Scientist: The target is Arabidopsis thaliana zinc finger CCCH domain-containing protein 19 (NERD): SDETMEWASKELLDLVVHMRRGDRSFLPMLEVQTLLLAYIKRYNLRDPRRKSQVICDSRLQNLFGKSHVGHFEMLNLLDSHFLK

The starting antibody Fv, with heavy (HC) and light (LC) chains each numbered sequentially, is: VH: QVQLVESGGGVVQPGRSLRLSCTASGFTFGEWDMHWVRQAPGKGLEWVAGIAFDGRDKFYADSVKGRFTISRDNSKNILFLQMDSLRLEDTAVYYCARDDWADAFDIWGQGTLVTFSS VL: DIQMTQSPSSVSASVGDRVTITCRASQGILSWLAWYQQKPGKAPKLLIYDASSLQSGVPSRFSGSGSGSDFTLTISSLQPEDFATYYCQQTQVFPYTFGGGTKVEHK

The predicted pose of the binder on its target:
């Protein structure tokens, strides 16, 4: 039997659905980056001592696999969450 | 005194290579993301490349991807831009800039000029 | 890529004038926008970050406003040293794109 293919990993879809009130429709990388940065700002997740770092909450820790992630690192890690 | 000083610009022929340097002083260089921004004569600003504080993550503008390489040596407080396969469209003053993400580019060098001979 | 459209491209003004420059992003960028001042032969100087936060050492006649996709830089009373070119920049996602610039020149 064929499995239904999602455009994104479970972890990325969790973020998207959360930020878009249940909408799981495809978003291009730029729109996902925008949602991610909105999430970080909304929940005040930037490290006040190292502004280039994010202190991951449970959702971002599931998404990135780390308790702290750098700005550049985070953007690079997003790519692997797009499944086609 | 916080300072960035670019060097390595000059007059080159198309298709050749140049390596730009940016020497930092007055701050803990290895704690800051760094960027290159260029400005063609009489034109606006164009972001070229960025590199994370530890040198592990890099991003490039589409116009230079595959031709330019950003790097840094934190032990010497130097940021580099290796520019290969140079084109006439690359004519610009090249600035290095310091970034703390979300605070924008608060410190800039005075720039180094790259031009072409005929 | 996020396109930044800046207007006007130039403005002629006199000392004491209120000058308003606008910047529009091709998609929402929240408040992740910076404004820079650049004088001929010099590097840009940061004026405003996070859309409305004044950089240390910048005179209070400069102010930034806006969020989402439409942003404004205002100079409440133009001074002689304010004749320069002004650029906006989005700082949300790479590539960090700049507006085309607004030249403020003496009438």
């Amino acid at each position: 039997s064929d499995e239904t293919m999602e455009w994104a990993s479970k972890e990325l879809l969790d973020l998207v659905v959360h930020m878009r009130r249940g909408d799981r429709s495809f978003l291009p990388m730029l729109e996902v980056q925008t949602l991610l940065l909105a999430y970080i700002k909304r929940y005040n997740l930037r490290d006040p001592r190292r502004k280039s770092q994010v202190i991951c909450d449970s959702r971002l820790q599931n998404l990135f696999g780390k308790s702290h992630v750098g700005h550049f690192e985070m953007l690079n890690l997003l790519d692997s969450h797009f499944l086609k | 005194q916080v300072q960035l000083v670019e060097s390595g610009g000059g007059v080159v022929q198309p298709g050749r290579s140049l390596r730009l340097s940016c020497t930092a002083s007055g701050f803990t260089f290895g704690e800051w993301d760094m960027h290159w921004v260029r400005q063609a004569p009489g034109k606006g600003l164009e972001w070229v490349a960025g590199i994370a504080f530890d040198g592990r993550d890099k991003f490039y503008a589409d116009s230079v991807k595959g031709r330019f390489t950003i790097s840094r040596d934190n032990s010497k407080n130097i940021l580099f831009l290796q520019m290969d396969s140079l084109r006439l469209e690359d004519t610009a003053v090249y600035y290095c800039a310091r970034d703390d993400w979300a605070d924008a580019f608060d410190i800039w060098g005075q720039g180094t000029l790259v031009t072409f001979s005929s | 890529d996020i396109q930044m459209t800046q207007s006007p491209s130039s403005v002629s003004a006199s000392v004491g004038d209120r000058v308003t420059i606008t910047c529009r992003a091709s998609q929402g960028i929240l408040s992740w926008l910076a404004w820079y001042q650049q004088k001929p032969g010099k590097a840009p100087k940061l004026l405003i970050y996070d859309a409305s936060s004044l950089q240390s050492g910048v005179p209070s006649r400069f102010s930034g406003s806006g969020s989402g996709s439409d942003f404004t830089l205002t100079i409440s009373s133009l001074q002689p040293e304010d004749f320069a070119t002004y650029y906006c920049q989005q700082t949300q996602v790479f590539p960090y794109t700049f507006g085309g610039g607004t030249k403020v020149e003496h009438k």

Colleague: Every complex we discuss is a model, so structures and binding outcomes alike are predicted rather than measured.

Scientist: The first round takes HC Ala52 to Trp, in CDR-H2. The alanine rests against target Phe72. Does the replacement compromise binding relative to our reference, the starting design?

Colleague: Yes, predicted binding is weaker, so the reference stays. The variant has no reliable pose. Tryptophan may be too bulky to sit beside target Phe72.

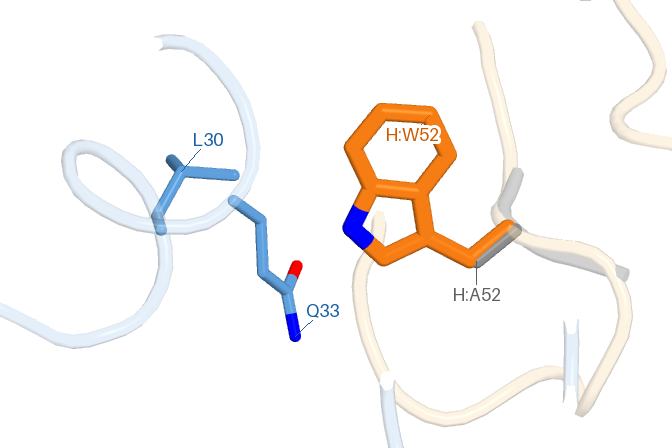
HC Ala52 to Trp, with the old binder overlaid on the new pose, the old side chain gray, the new one orange, and target Leu30 and Gln33 blue. Each close-up shows one of several predicted models, with close polar atoms joined by dashes; the text goes by what most predictions agree on, which may be fewer bonds.

Scientist: Next is LC Gln92 to Asn, in CDR-L3. The glutamine hydrogen-bonds to target Thr34 and lies against it and target Leu37. How should this variant rank?

Colleague: Far above the reference in predicted binding, and it becomes the new reference. Asparagine keeps the bond to target Thr34 but lets go of target Leu37. Elsewhere, LC Leu30 reaches target Thr34 and HC Trp101 gains a backbone hydrogen bond with target Lys51, while HC Phe59 loses target Leu75. The shorter amide may let the antibody settle better against the helix.

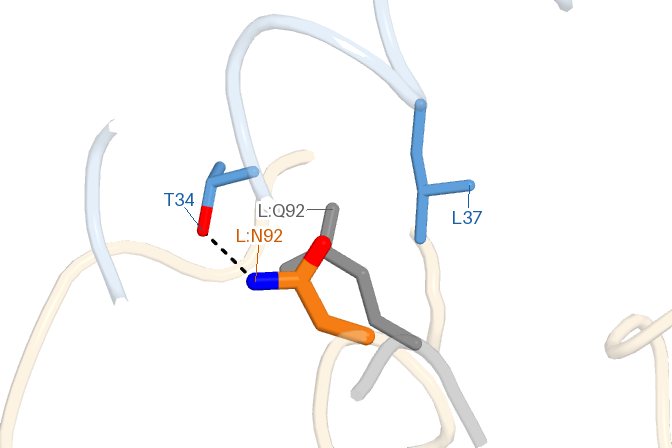
LC Gln92 to Asn, with target Thr34 and Leu37.

Scientist: Now HC Ala52 to Leu comes with LC Val93 to Met. The alanine touches target Phe72, and the CDR-L3 valine touches target Leu30 and Gln33. Does the pair improve complementarity?

Colleague: No, modelled binding worsens greatly, and neither is kept. There is no trustworthy pose to interpret. Crowding at HC position 52 is plausible, but either replacement could be responsible.

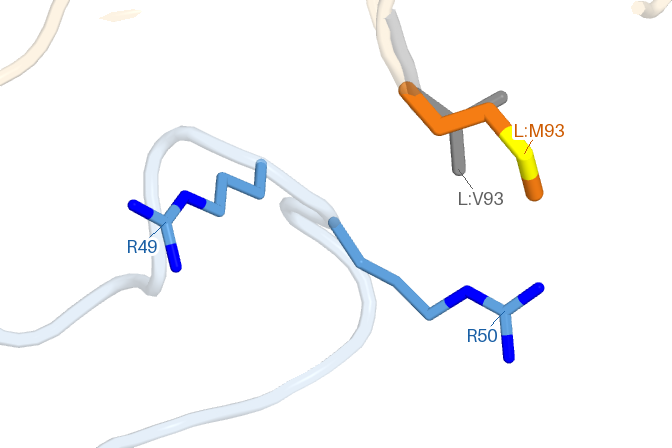
LC Val93 to Met, with the old binder overlaid on the new pose and target Arg49 and Arg50 drawn.

Scientist: This round pairs HC Ala52 to Ser, beside target Phe72, with LC Gln27 to Trp. That CDR-L1 glutamine only grazes target Leu30 and Thr34. Do they compromise binding?

Colleague: Yes, the prediction is worse, so both are dropped. Serine still meets target Phe72, and the new tryptophan reaches target Glu31. However, CDR-H2 loses contacts with target Gln53, Glu73 and Asn76. That loosening may outweigh the gains, though it can't be assigned to one replacement.

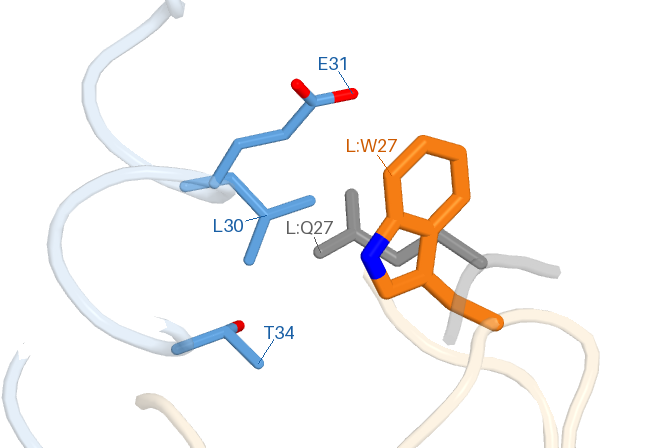
LC Gln27 to Trp, with target Leu30, Glu31 and Thr34.

Scientist: Take HC Ala52 to Gly with HC Phe53 to Tyr. The alanine contacts target Phe72, and its neighbor lies against target Ser52 and Gln53. Where does this variant rank?

Colleague: Above the reference in computed binding, so both carry forward. Glycine hardly reaches target Phe72, while tyrosine retains the old ring's contacts. HC Glu31 gains a backbone hydrogen bond with target Ser52, and LC Gln27 meets target Leu30. Extra room or a more polar ring might help the loop settle, but their effects aren't separated.

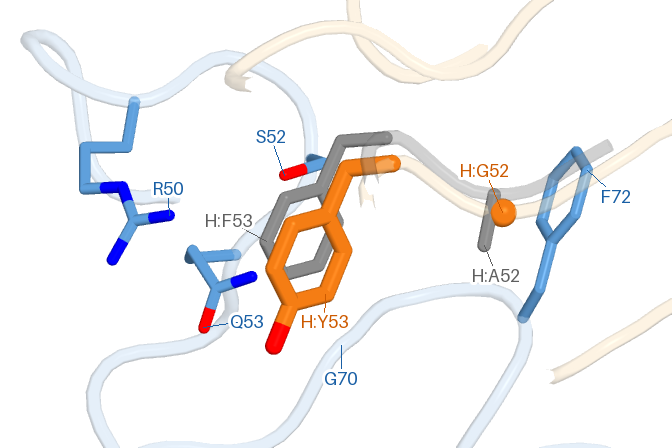
HC Phe53 to Tyr and HC Ala52 to Gly, with target Arg50, Ser52, Gln53, Gly70 and Phe72.

Scientist: In CDR-H3, HC Asp100 forms a salt bridge with target Lys51. Does HC Asp100 to Ser improve the fit?

Colleague: No, predicted binding is far worse, and aspartate stays. The new pose is too uncertain to read, but a neutral serine cannot balance the lysine's charge, which is a likely cause.

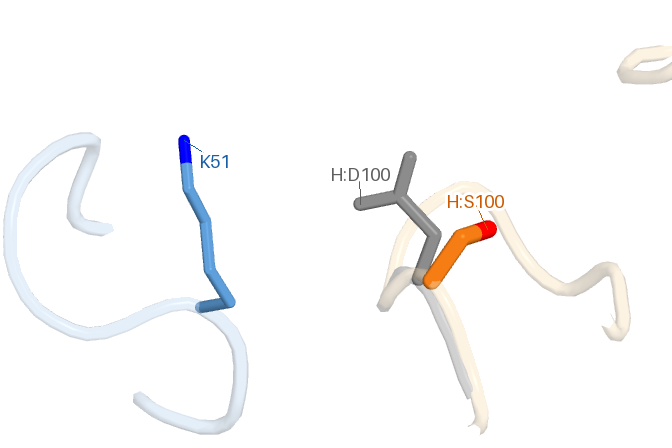
HC Asp100 to Ser, with target Lys51.

Scientist: HC Trp101 nestles among target Leu37, Ile40, Arg46, Lys51, Ser52, Gln53, Val54 and His71, making hydrogen bonds too. Does HC Trp101 to Met compromise binding?

Colleague: Yes, severely in the model, so the reference holds. Methionine touches only target Arg46, Val54 and His71, and the neighboring HC Asp100 salt bridge disappears. A flexible hydrophobic chain apparently cannot stand in for the broad indole ring and its hydrogen-bond donor.

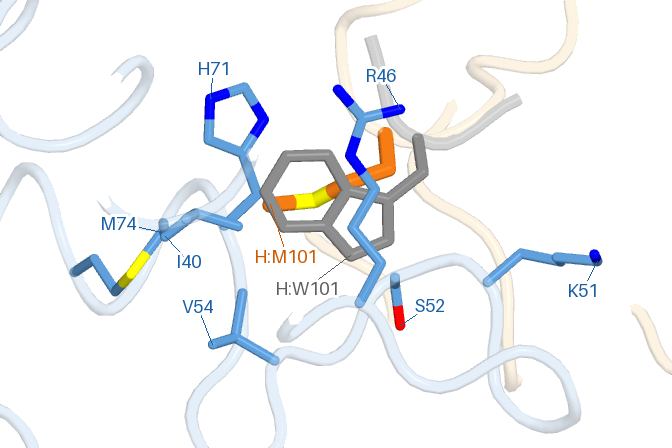
HC Trp101 to Met, with target Ile40, Arg46, Lys51, Ser52, Val54, His71 and Met74.

Scientist: HC Gly50, in CDR-H2, only brushes target Phe72. How should HC Gly50 to Thr rank?

Colleague: About level with the reference in predicted binding, and it isn't adopted. Threonine rests against target Phe72 and the LC Phe94 backbone bonds to target Gln33, but LC Gln27 loses target Leu30. The gains and costs may cancel.

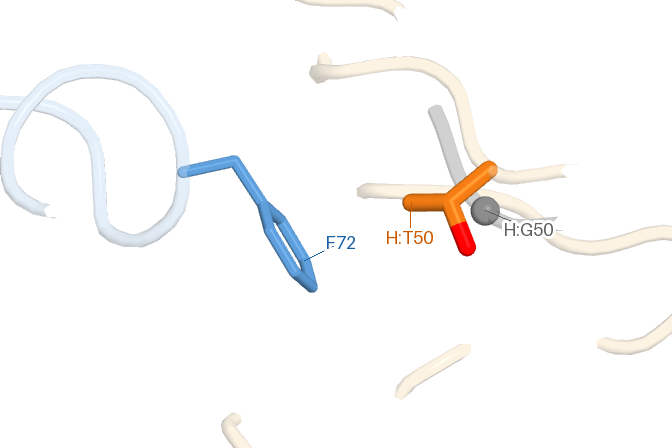
HC Gly50 to Thr, with target Phe72.

Scientist: Back in CDR-H3, HC Ala102 has marginal contact with target His71. Does HC Ala102 to Ser improve complementarity?

Colleague: No, computed binding is essentially unchanged, and alanine stays. Serine's contact is just as marginal, and the backbone-to-backbone bond between HC Glu31 and target Ser52 is lost. The hydroxyl seems to find no useful partner.

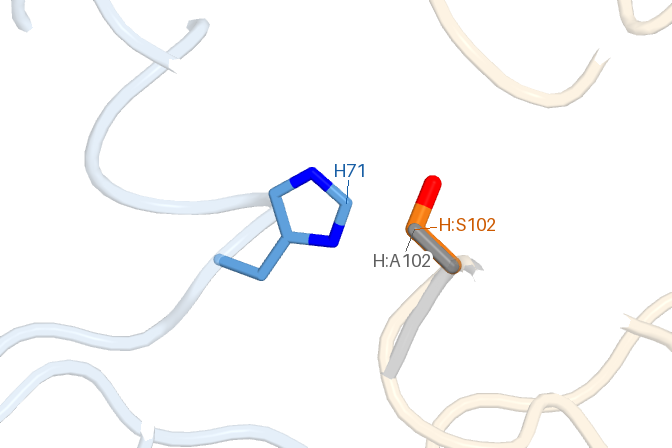
HC Ala102 to Ser, with target His71.

Scientist: Next door, HC Asp103 makes a salt bridge with target Arg46. Does HC Asp103 to Gln compromise binding?

Colleague: Yes, it is expected to bind less well, so the reference stands. Glutamine still touches and hydrogen-bonds to the arginine, but the charge pairing goes, as does the HC Trp101 backbone bond to that residue. A neutral partner appears to be an incomplete substitute.

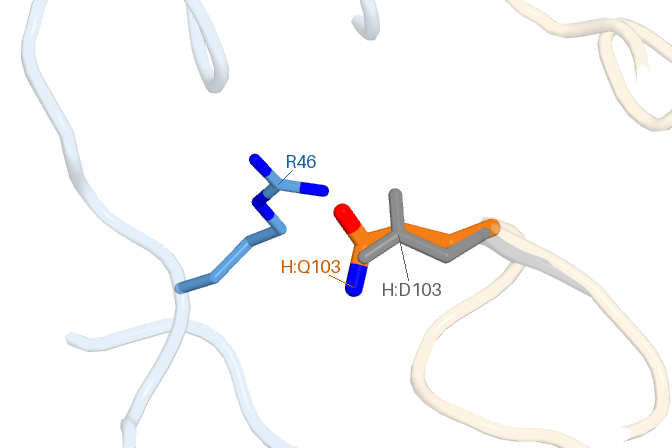
HC Asp103 to Gln, with target Arg46.

Scientist: Now consider HC Gly50 to Ala, where glycine scarcely meets target Phe72. How does that rank?

Colleague: Slightly above the reference in the prediction, and it becomes the new one. The methyl group sits against target Phe72, although HC His35 loses its contact with that ring, among other losses. Alanine may fill a small gap without threonine's extra bulk and polarity.

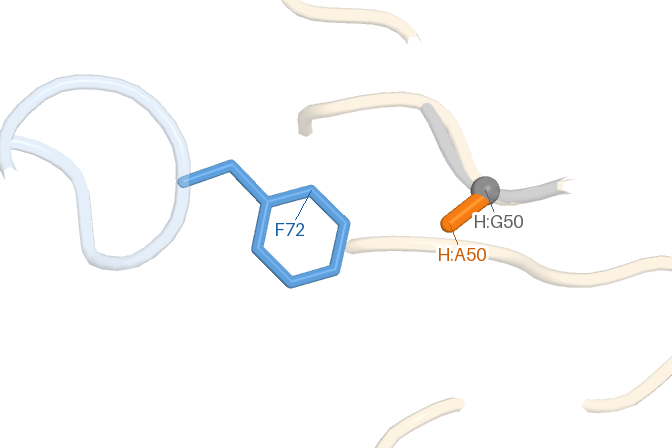
HC Gly50 to Ala, with target Phe72.

Scientist: LC Tyr96, in CDR-L3, lightly skims target His71 and Phe72. Does LC Tyr96 to Ser improve the interface?

Colleague: No, modelled binding worsens, so tyrosine remains. Serine makes no consistent target contact, and HC Trp101 loses target Leu37, despite new CDR-L3 contacts with target Gln33. The tyrosine's own contacts explain little; it may support the surrounding loops.

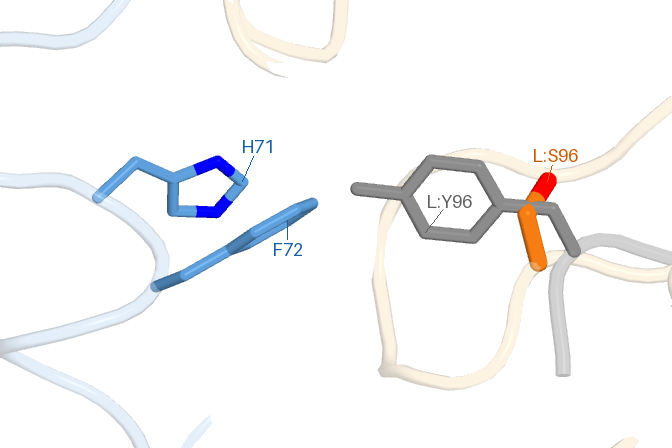
LC Tyr96 to Ser, with target His71 and Phe72.

Scientist: This round takes HC Asp103 to Ala, at the salt bridge with target Arg46. Does it compromise binding?

Colleague: Yes, predicted binding falls sharply, and aspartate is retained. Alanine has no stable contact with the target. The HC Asp100 salt bridge also goes, along with the HC Trp101 backbone bonds to target Arg46 and Lys51. HC Asp103 probably helps position the whole loop, a job glutamine can partly do.

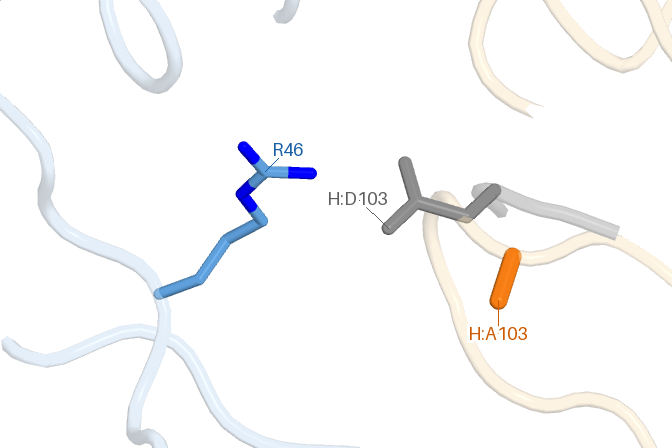
HC Asp103 to Ala, with target Arg46.

Scientist: What about HC Trp101 to Asp? The tryptophan's contacts include the target's hydrophobic Leu37, Ile40 and Val54 and its basic Arg46 and Lys51. Where does the variant rank?

Colleague: Far below the reference in computed binding, so it is set aside. Aspartate forms a salt bridge with target Arg50 and touches target Lys51 and Ser52, but the hydrophobic contacts vanish and CDR-H1 contacts shift. A new charge pair seemingly cannot repay the loss of the ring.

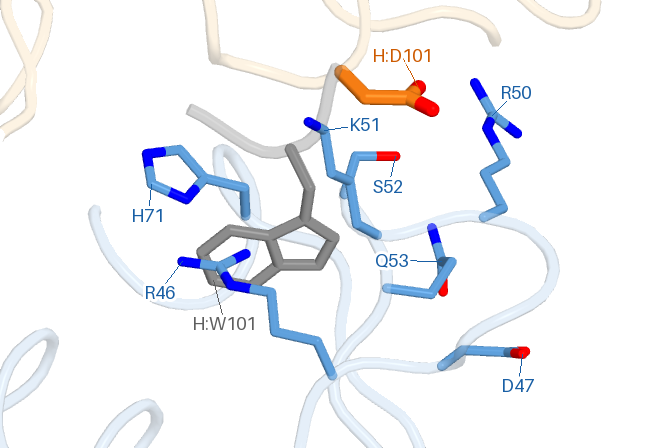
HC Trp101 to Asp, with target Arg46, Asp47, Arg50, Lys51, Ser52, Gln53 and His71.

Scientist: Which design ranks best overall?

Colleague: The one combining LC Gln92 to Asn, HC Ala52 to Gly, HC Phe53 to Tyr and HC Gly50 to Ala. It is predicted to bind far better than the start, with a confidently modelled interface. Its sequence is: VH: QVQLVESGGGVVQPGRSLRLSCTASGFTFGEWDMHWVRQAPGKGLEWVAAIGYDGRDKFYADSVKGRFTISRDNSKNILFLQMDSLRLEDTAVYYCARDDWADAFDIWGQGTLVTFSS VL: DIQMTQSPSSVSASVGDRVTITCRASQGILSWLAWYQQKPGKAPKLLIYDASSLQSGVPSRFSGSGSGSDFTLTISSLQPEDFATYYCQQTNVFPYTFGGGTKVEHK

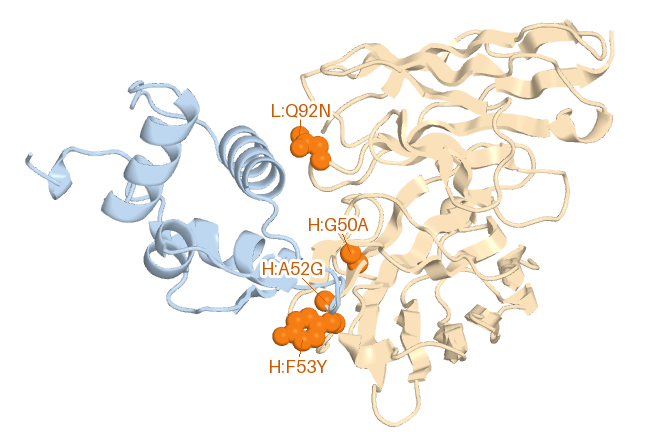
The whole final complex, with the target pale blue, the binder pale orange, and side chains that differ from the start as orange spheres.

Scientist: So what does this target want from a binder?

Colleague: The predictions favor tryptophan at HC 101, spanning the patch around target Leu37, Ile40, Val54 and His71, with aspartates at HC 100 and 103 pairing with target Lys51 and Arg46. Near target Phe72, they favor small residues: alanine at HC 50, by a slight margin, and glycine at HC 52 together with tyrosine at HC 53. The light chain does best with the short amide of Asn92 against target Thr34, and with the ring of LC Tyr96 intact.

In the final model, HC Phe59 and LC Phe94 also flank target Phe72, and LC Asp50 pairs with target Lys41, though no round tests them. The predictions argue against removing either of those CDR-H3 charges, trading the tryptophan for a smaller side chain and, less certainly, adding bulk at HC 52.